Engineer: The target is a DUF4325 domain-containing protein, with this sequence: MVLVQISNHVGRCYSNEDGKIIKDILKSHLDKGHNITVSFKDIDGVTSSFVNTAFIELLNEYEFDFIKKSIRFVNSTKQINDMIKDRFLFEVNRRKNLIIA

The starting binder is an antibody Fv: VH: QVQLVQSGAEVKKPGASVKVSCKASGYTFTFYDMHWVRQAPGQGLEWMGYISPDSGSTKYNEKFKGKATMTSDTSASTAYMELSSLRSDDTAVYYCARGVFFDWYFDYWGQGTTVTVSS VL: DIVMTQSPSTLSASVGDRVTITCKASQSIIVLLAWYQQKPGKAPKLLISDAKTLQSGVPSRFSGSGSGTEFTLTISSLQPDDFATYFCQQYYDNYTTFGQGTKLEIK

Co-folded model of the target and the binder:
Amino acid sequence: MVLVQISNHVGRCYSNEDGKIIKDILKSHLDKGHNITVSFKDIDGVTSSFVNTAFIELLNEYEFDFIKKSIRFVNSTKQINDMIKDRFLFEVNRRKNLIIA
Amino acid sequence: QVQLVQSGAEVKKPGASVKVSCKASGYTFTFYDMHWVRQAPGQGLEWMGYISPDSGSTKYNEKFKGKATMTSDTSASTAYMELSSLRSDDTAVYYCARGVFFDWYFDYWGQGTTVTVSS
Amino acid sequence: DIVMTQSPSTLSASVGDRVTITCKASQSIIVLLAWYQQKPGKAPKLLISDAKTLQSGVPSRFSGSGSGTEFTLTISSLQPDDFATYFCQQYYDNYTTFGQGTKLEIK
Repeated sequence: MVLVQISNHVGRCYSNEDGKIIKDILKSHLDKGHNITVSFKDIDGVTSSFVNTAFIELLNEYEFDFIKKSIRFVNSTKQINDMIKDRFLFEVNRRKNLIIA
Repeated sequence: QVQLVQSGAEVKKPGASVKVSCKASGYTFTFYDMHWVRQAPGQGLEWMGYISPDSGSTKYNEKFKGKATMTSDTSASTAYMELSSLRSDDTAVYYCARGVFFDWYFDYWGQGTTVTVSS
Repeated sequence: DIVMTQSPSTLSASVGDRVTITCKASQSIIVLLAWYQQKPGKAPKLLISDAKTLQSGVPSRFSGSGSGTEFTLTISSLQPDDFATYFCQQYYDNYTTFGQGTKLEIK
């Protein structure tokens, strides 16, 4: 289990650029088969742009079941967790609909 | 809202098999893993394993490998657990429980299915 | 396997008491611990996730604390509805185990 404390890598969780820094760290660990604990310690909020880039874009390279089993979130809030969950649910369903169509 | 409704109580003889069902409603079935937990009479909770309905993948507690088989039917939003070669020490209440997103704590539980194995 | 050890096994208390239940892990689980309440003949009910996050609809007299290997569940002012058995659960590293349970009885 590898700890990624977001506040050690970005000052805020606002932009796509902030998100890309976190995504690239997660990708390096996922490619090695590491399980990851992501900590929101000292983070007071996130934007949809950050969440999409840091986490949801992982669906471009990994199956949802693999992401779901490899990443945990700690020191978070209900609002952050709900945003991540809702965006994963939306994007997974959208991709399933595109495959069917 | 979210509901997990399990099949009714079963009385079996040693050597028989039993298949317990857990019908889910109120959420996207394939998005969450379904776990199974047993509780022997007067005892604590013991995790048995899970199935991921979206992929069909399973993971078992080593103690129950070869004893339990977990399956699901996504069109019916139903998870199943089959216990084979029943013995008297398989007598327990068996719960299905929904594993939350990214973690394996259980926010919703079925009502439990009592399986009694006696000669 | 990560062994979860609860103490005490049985606790007698009166309405209005402050009670504390402890759960110890055989190795660090960071904060990946949940607490459940179970009444006779009923399924467990999730109270707390991630050591201290109170679930929706759970009374605020319940609180959790701890990290690493030692965790506590506290009920600040015991009510009649709180007499039940309490379990901790760890969910570290894609495997889960429960503590043996703590039965909370009326004195």

Where do they meet?

Analyst: The structures and binding outcomes here are all computed predictions, not measurements. Numbering runs sequentially along each chain. The site spans target helices and strands, with some loop residues. In CDR-H3, heavy-chain Phe101 and Phe102 lie against a largely hydrophobic patch that includes the target's Phe64, Ile67, Phe73 and Phe88. Heavy-chain Asp33 pairs with target Lys68 and Lys69, while the light-chain loops reach Thr37, Arg72 and Val74 on the target's strands.

Engineer: How does the first round go, with heavy-chain D103N?

Analyst: It is predicted to strengthen binding. The CDR-H3 aspartate only grazes target Arg72 and Phe73, whereas asparagine rests against Arg72 and hydrogen-bonds to the Phe73 backbone. An amide can donate a hydrogen bond that a carboxylate cannot, which probably suits this strand. This variant becomes the template, the design on which further replacements are made.

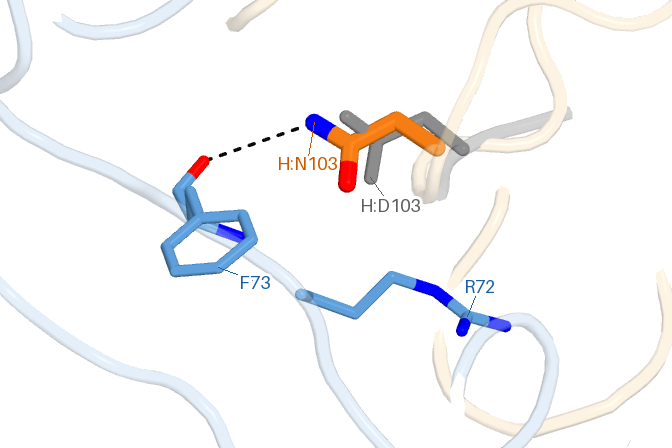
Heavy-chain D103N is shown with the old side chain in gray, the new one in orange, and target Arg72 and Phe73 in blue. Only one of the repeated predictions is pictured each time, with dashes for its possible hydrogen bonds; some don't hold up in repeat predictions, and the text doesn't count them.

Engineer: What about light-chain D93Y, in CDR-L3?

Analyst: Predicted binding is about the same, so the template stays. Aspartate bonds to target Arg72 through its backbone, and tyrosine only brushes that residue. That bond appears dispensable.

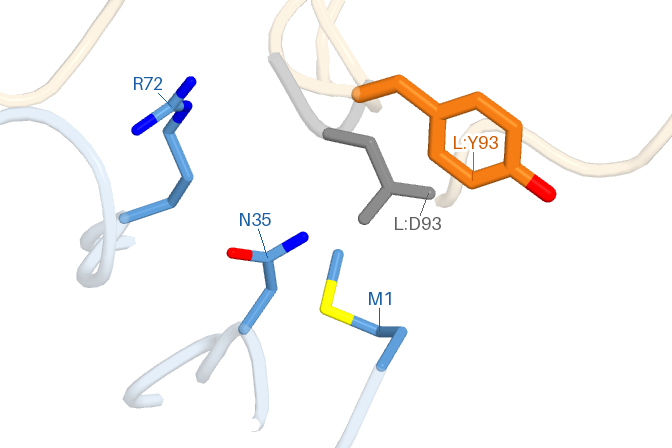
Light-chain D93Y appears with target Met1, Asn35 and Arg72.

Engineer: And heavy-chain Y50A, in CDR-H2?

Analyst: It comes out level and is not kept. The ring lies against target Lys69, while alanine makes no lasting contact. Heavy-chain Ser52 picks up a hydrogen bond to that lysine, which may compensate.

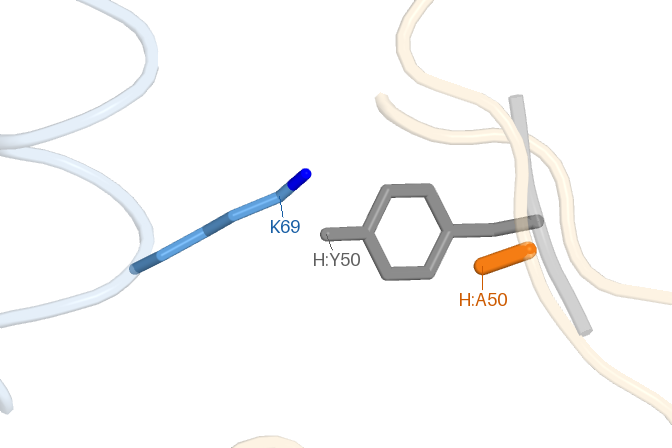
Heavy-chain Y50A is drawn beside target Lys69.

Engineer: What does light-chain Y91R do?

Analyst: The prediction hardly moves, and tyrosine stays. This CDR-L3 position trades its backbone hydrogen bond to target Arg72 for packing against it. The packing may offset the cost of bringing positive charges together.

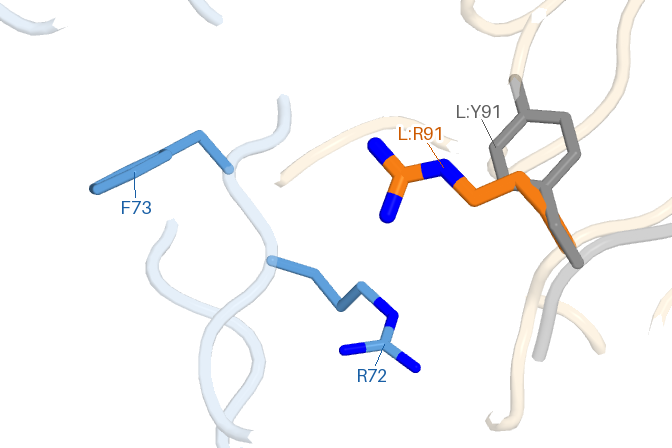
Light-chain Y91R is shown with target Arg72 and Phe73.

Engineer: In CDR-L1, how does light-chain I30N fare?

Analyst: It is neither ahead nor behind, leaving the template as it is. Isoleucine touches target Thr37, and asparagine settles against target Val74 instead, so one strand contact seems to substitute for another.

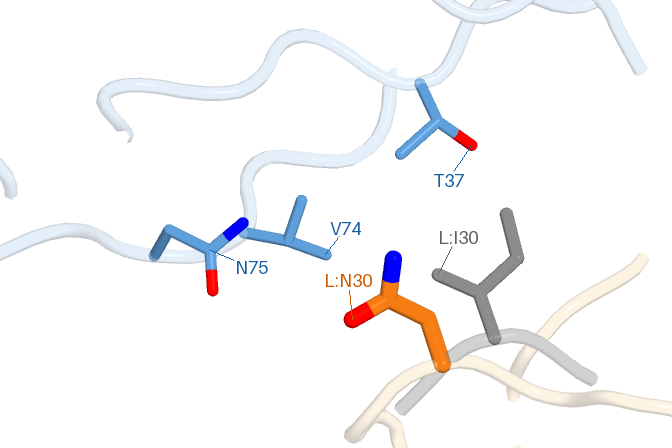
Light-chain I30N appears near target Thr37, Val74 and Asn75.

Engineer: And light-chain L32I, in the same loop?

Analyst: Predicted binding holds steady, and leucine remains. Leucine lies against target Arg72 and Val74, while isoleucine, branching closer to the backbone, keeps only Val74. Light-chain Tyr91 also loses its backbone bond to Arg72, apparently at little cost.

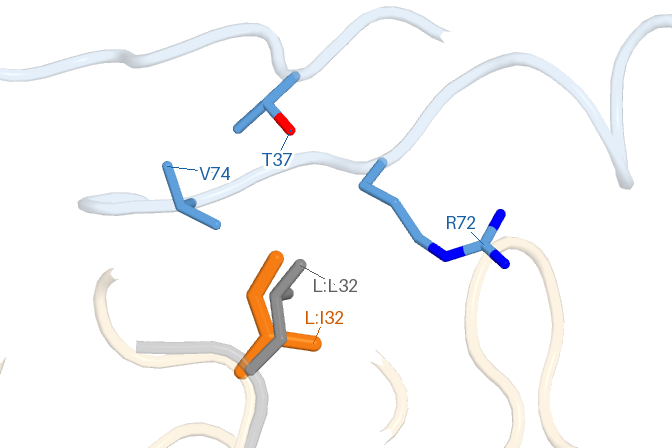
Light-chain L32I is drawn with target Thr37, Arg72 and Val74.

Engineer: What happens with light-chain D93N?

Analyst: It ties with the template in the prediction and is set aside. Like tyrosine here, asparagine gives up the backbone bond to target Arg72. The negative charge does not seem necessary at this position either.

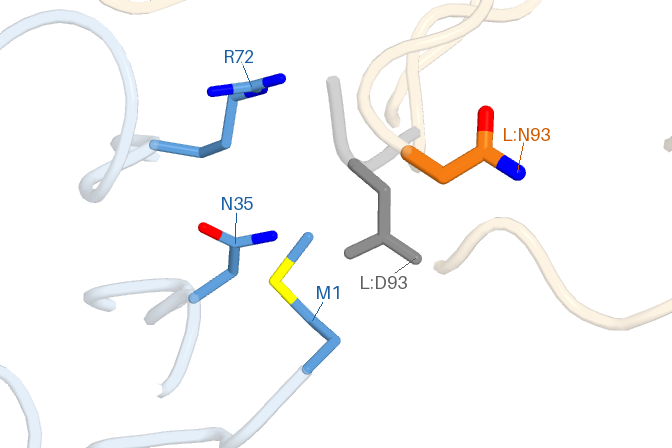
Light-chain D93N is shown near target Met1, Asn35 and Arg72.

Engineer: How about heavy-chain Y32R, in CDR-H1?

Analyst: There is no clear predicted change, so it is not carried forward. Tyrosine skims target Lys85, and arginine puts a like charge near it. Heavy-chain Asn103 also loses its bond to target Phe73. Both changes look unfavorable, so the contacts do not explain the tie.

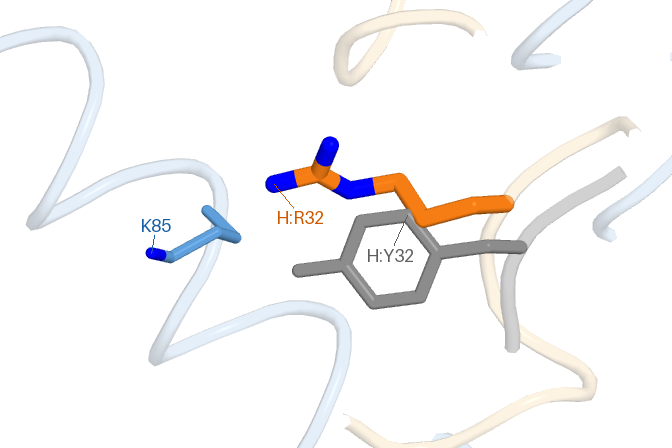
Heavy-chain Y32R appears beside target Lys85.

Engineer: What comes of heavy-chain D54A?

Analyst: Modelled binding is much the same, and aspartate stays. In the template this CDR-H2 residue forms a salt bridge with target Lys96, while alanine has no stable partner. The bridge may contribute little, as is common when water competes for the charges.

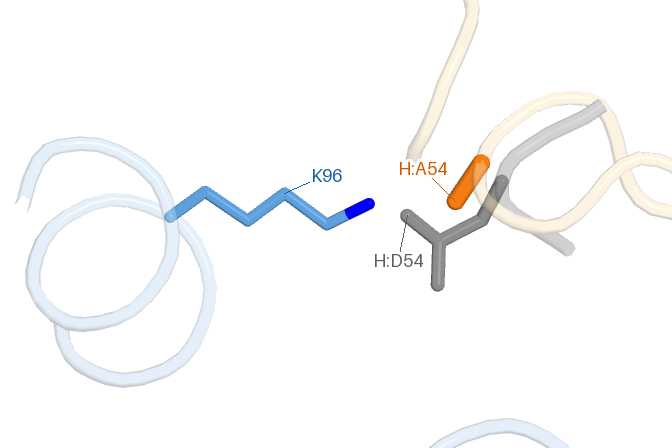
Heavy-chain D54A is drawn with target Lys96.

Engineer: And heavy-chain S52R, also in CDR-H2?

Analyst: That replacement is predicted to weaken binding, so the template keeps serine. The small serine hydrogen-bonds to target Asp65. Arginine bonds to that residue's backbone but brings its charge close to target Lys68. Repulsion from this lysine-bearing helix is a plausible cause, perhaps along with the added bulk.

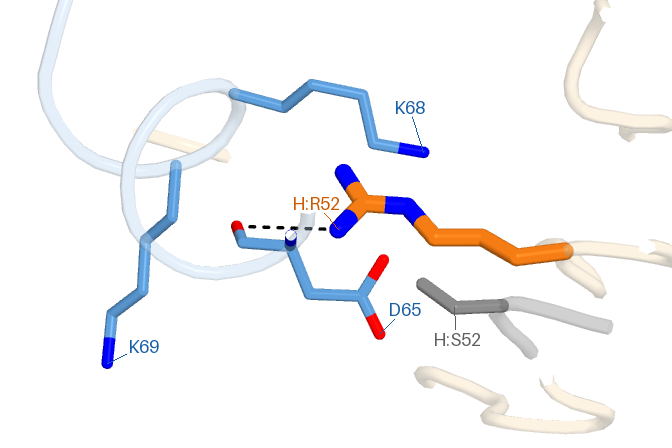
Heavy-chain S52R is shown with target Asp65, Lys68 and Lys69.

Engineer: Where does light-chain V31I land?

Analyst: About even in the prediction, and it is not adopted. Either side chain in this CDR-L1 position rests on target Val74, and light-chain Ile30 loses touch with target Thr37. The extra carbon brings no evident benefit.

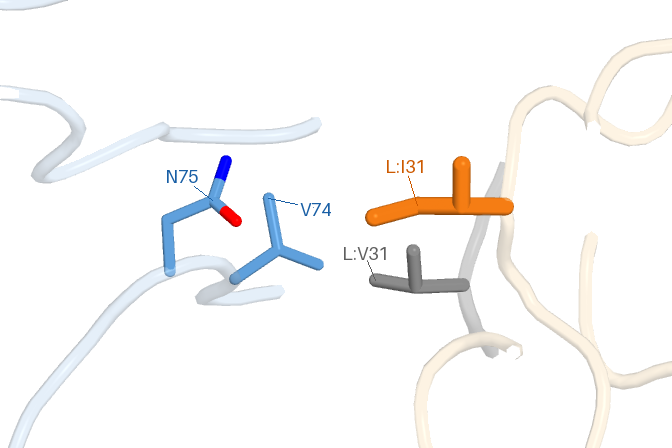
Light-chain V31I appears with target Val74 and Asn75.

Engineer: What about light-chain L32R?

Analyst: It comes out behind in the prediction and is dropped. Arginine still lies against target Arg72, now charge against like charge, and gives up leucine's contact with target Val74. The hydrogen bonds from heavy-chain Asn103 and light-chain Tyr91 to this strand also disappear. Since isoleucine is tolerated, the position probably favors a nonpolar side chain.

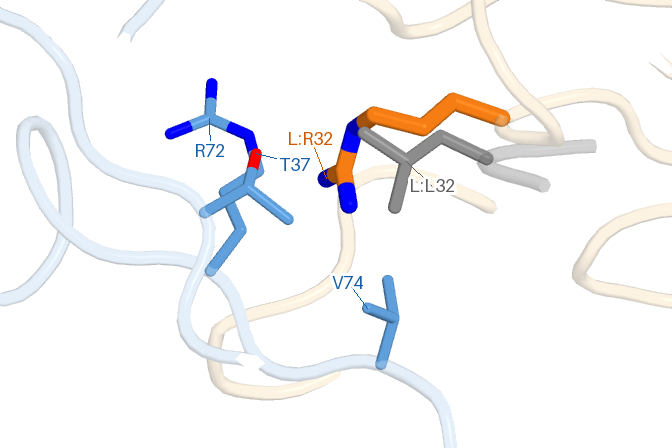
Light-chain L32R is drawn near target Thr37, Arg72 and Val74.

Engineer: How does the round with heavy-chain F101L turn out?

Analyst: Leucine is predicted to strengthen binding and joins Asn103 in the template. It keeps phenylalanine's contacts with target Phe64 and Lys85 but meets Leu89 in place of Phe88. Elsewhere, heavy-chain Phe31 gains a backbone hydrogen bond to target Lys68, and heavy-chain Asp33 and Ser52 engage target Lys69. A smaller hydrophobic group may let the neighboring loops settle against these helices.

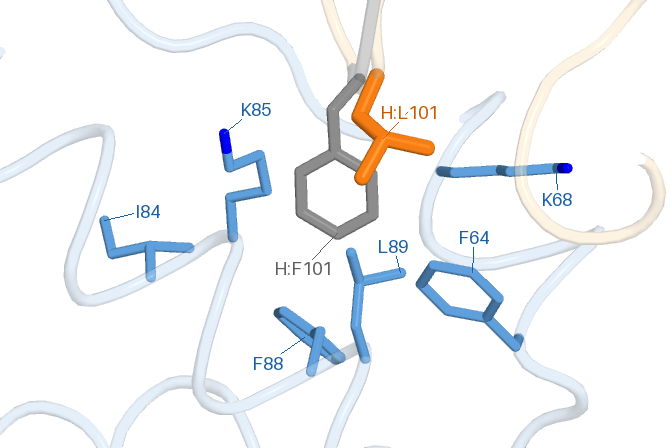
Heavy-chain F101L is shown among target Phe64, Lys68, Ile84, Lys85, Phe88 and Leu89.

Engineer: What does light-chain V31T do on that template?

Analyst: It makes little predicted difference, so valine stays. Threonine is similar in shape but more polar, and valine's contact with target Val74 fades to a light touch. Together with the isoleucine result, this suggests a tolerant position.

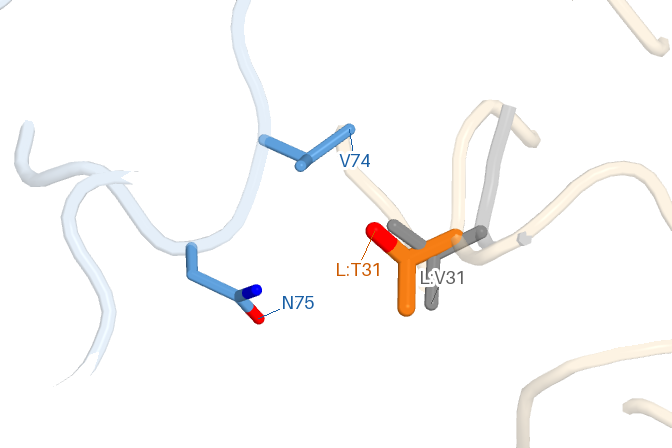
Light-chain V31T appears beside target Val74 and Asn75.

Engineer: And light-chain Y92V, in CDR-L3?

Analyst: The prediction puts it level with the template, which is retained. Both side chains lean on target Met1, so that contact apparently needs no aromatic ring.

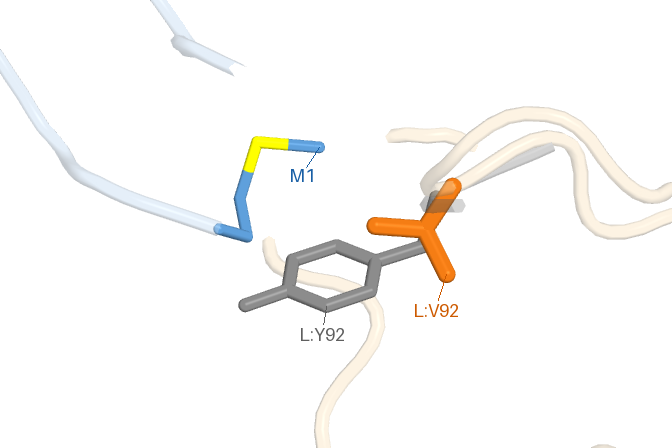
Light-chain Y92V is drawn with target Met1.

Engineer: How does heavy-chain V100E fare?

Analyst: It comes out ahead in the prediction and enters the template. Valine at this CDR-H3 position has no consistent target contact, whereas the longer, negatively charged glutamate forms a salt bridge with target Lys85. That pairing seems to outweigh the loss of links from heavy-chain Asp33 and Ser52 to target Lys69, and from heavy-chain Ser57 to target Asp65.

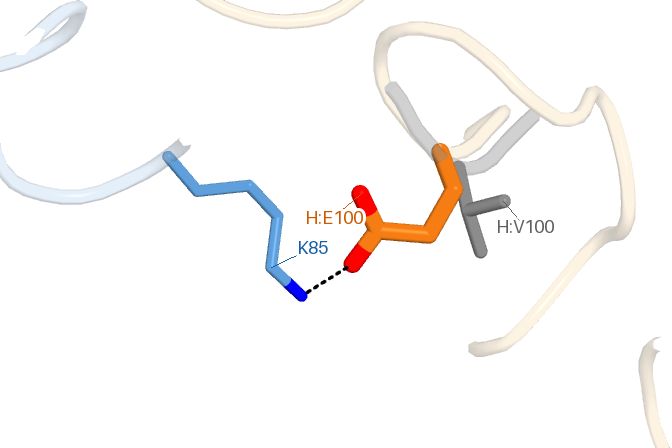
Heavy-chain V100E is shown beside target Lys85.

Engineer: Which design ranks highest overall?

Analyst: The one combining heavy-chain D103N, F101L and V100E, which comes out far ahead of the start in the prediction and has a confidently modelled interface. Its sequence is: VH: QVQLVQSGAEVKKPGASVKVSCKASGYTFTFYDMHWVRQAPGQGLEWMGYISPDSGSTKYNEKFKGKATMTSDTSASTAYMELSSLRSDDTAVYYCARGELFNWYFDYWGQGTTVTVSS VL: DIVMTQSPSTLSASVGDRVTITCKASQSIIVLLAWYQQKPGKAPKLLISDAKTLQSGVPSRFSGSGSGTEFTLTISSLQPDDFATYFCQQYYDNYTTFGQGTKLEIK

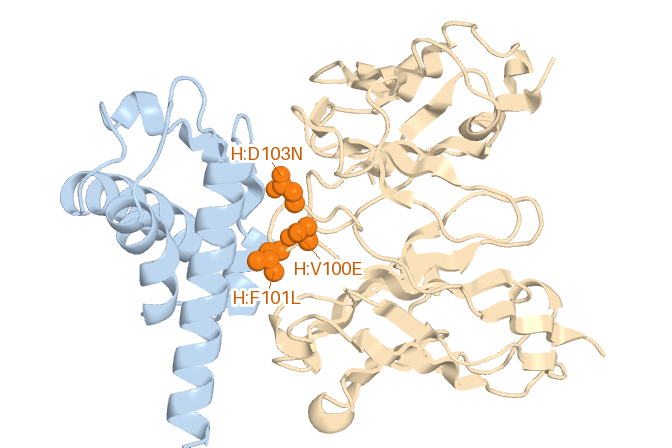
The whole final complex shows the target in pale blue and the binder in pale orange, with side chains that differ from the start as orange spheres.

Engineer: So what does this target want from a binder?

Analyst: The predictions favor an interface centered on heavy-chain CDR-H3: an acidic side chain at 100 to reach target Lys85, leucine over phenylalanine at 101, and a neutral amide at 103 facing the backbone of target Phe73. Heavy-chain Phe102 sits among target Ile67, Ile71, Phe73 and Phe88, and heavy-chain Phe31 covers target Phe64, Phe88 and Leu89. Heavy-chain Trp104 and light-chain Asn94 both meet target Lys69 and Arg72. None of these aromatic residues is replaced, nor is Asn94, so their importance is inferred from contacts alone.

Light-chain position 32 does best with an aliphatic side chain against target Val74. Light-chain positions 30, 31 and 91 to 93, and heavy-chain positions 32, 50 and 54, accept the individual replacements tried without a clear predicted gain. Added positive charge never comes out ahead on this lysine- and arginine-bearing surface, and the predictions particularly favor keeping arginine out of heavy-chain position 52, near target Lys68, and light-chain position 32, near target Arg72.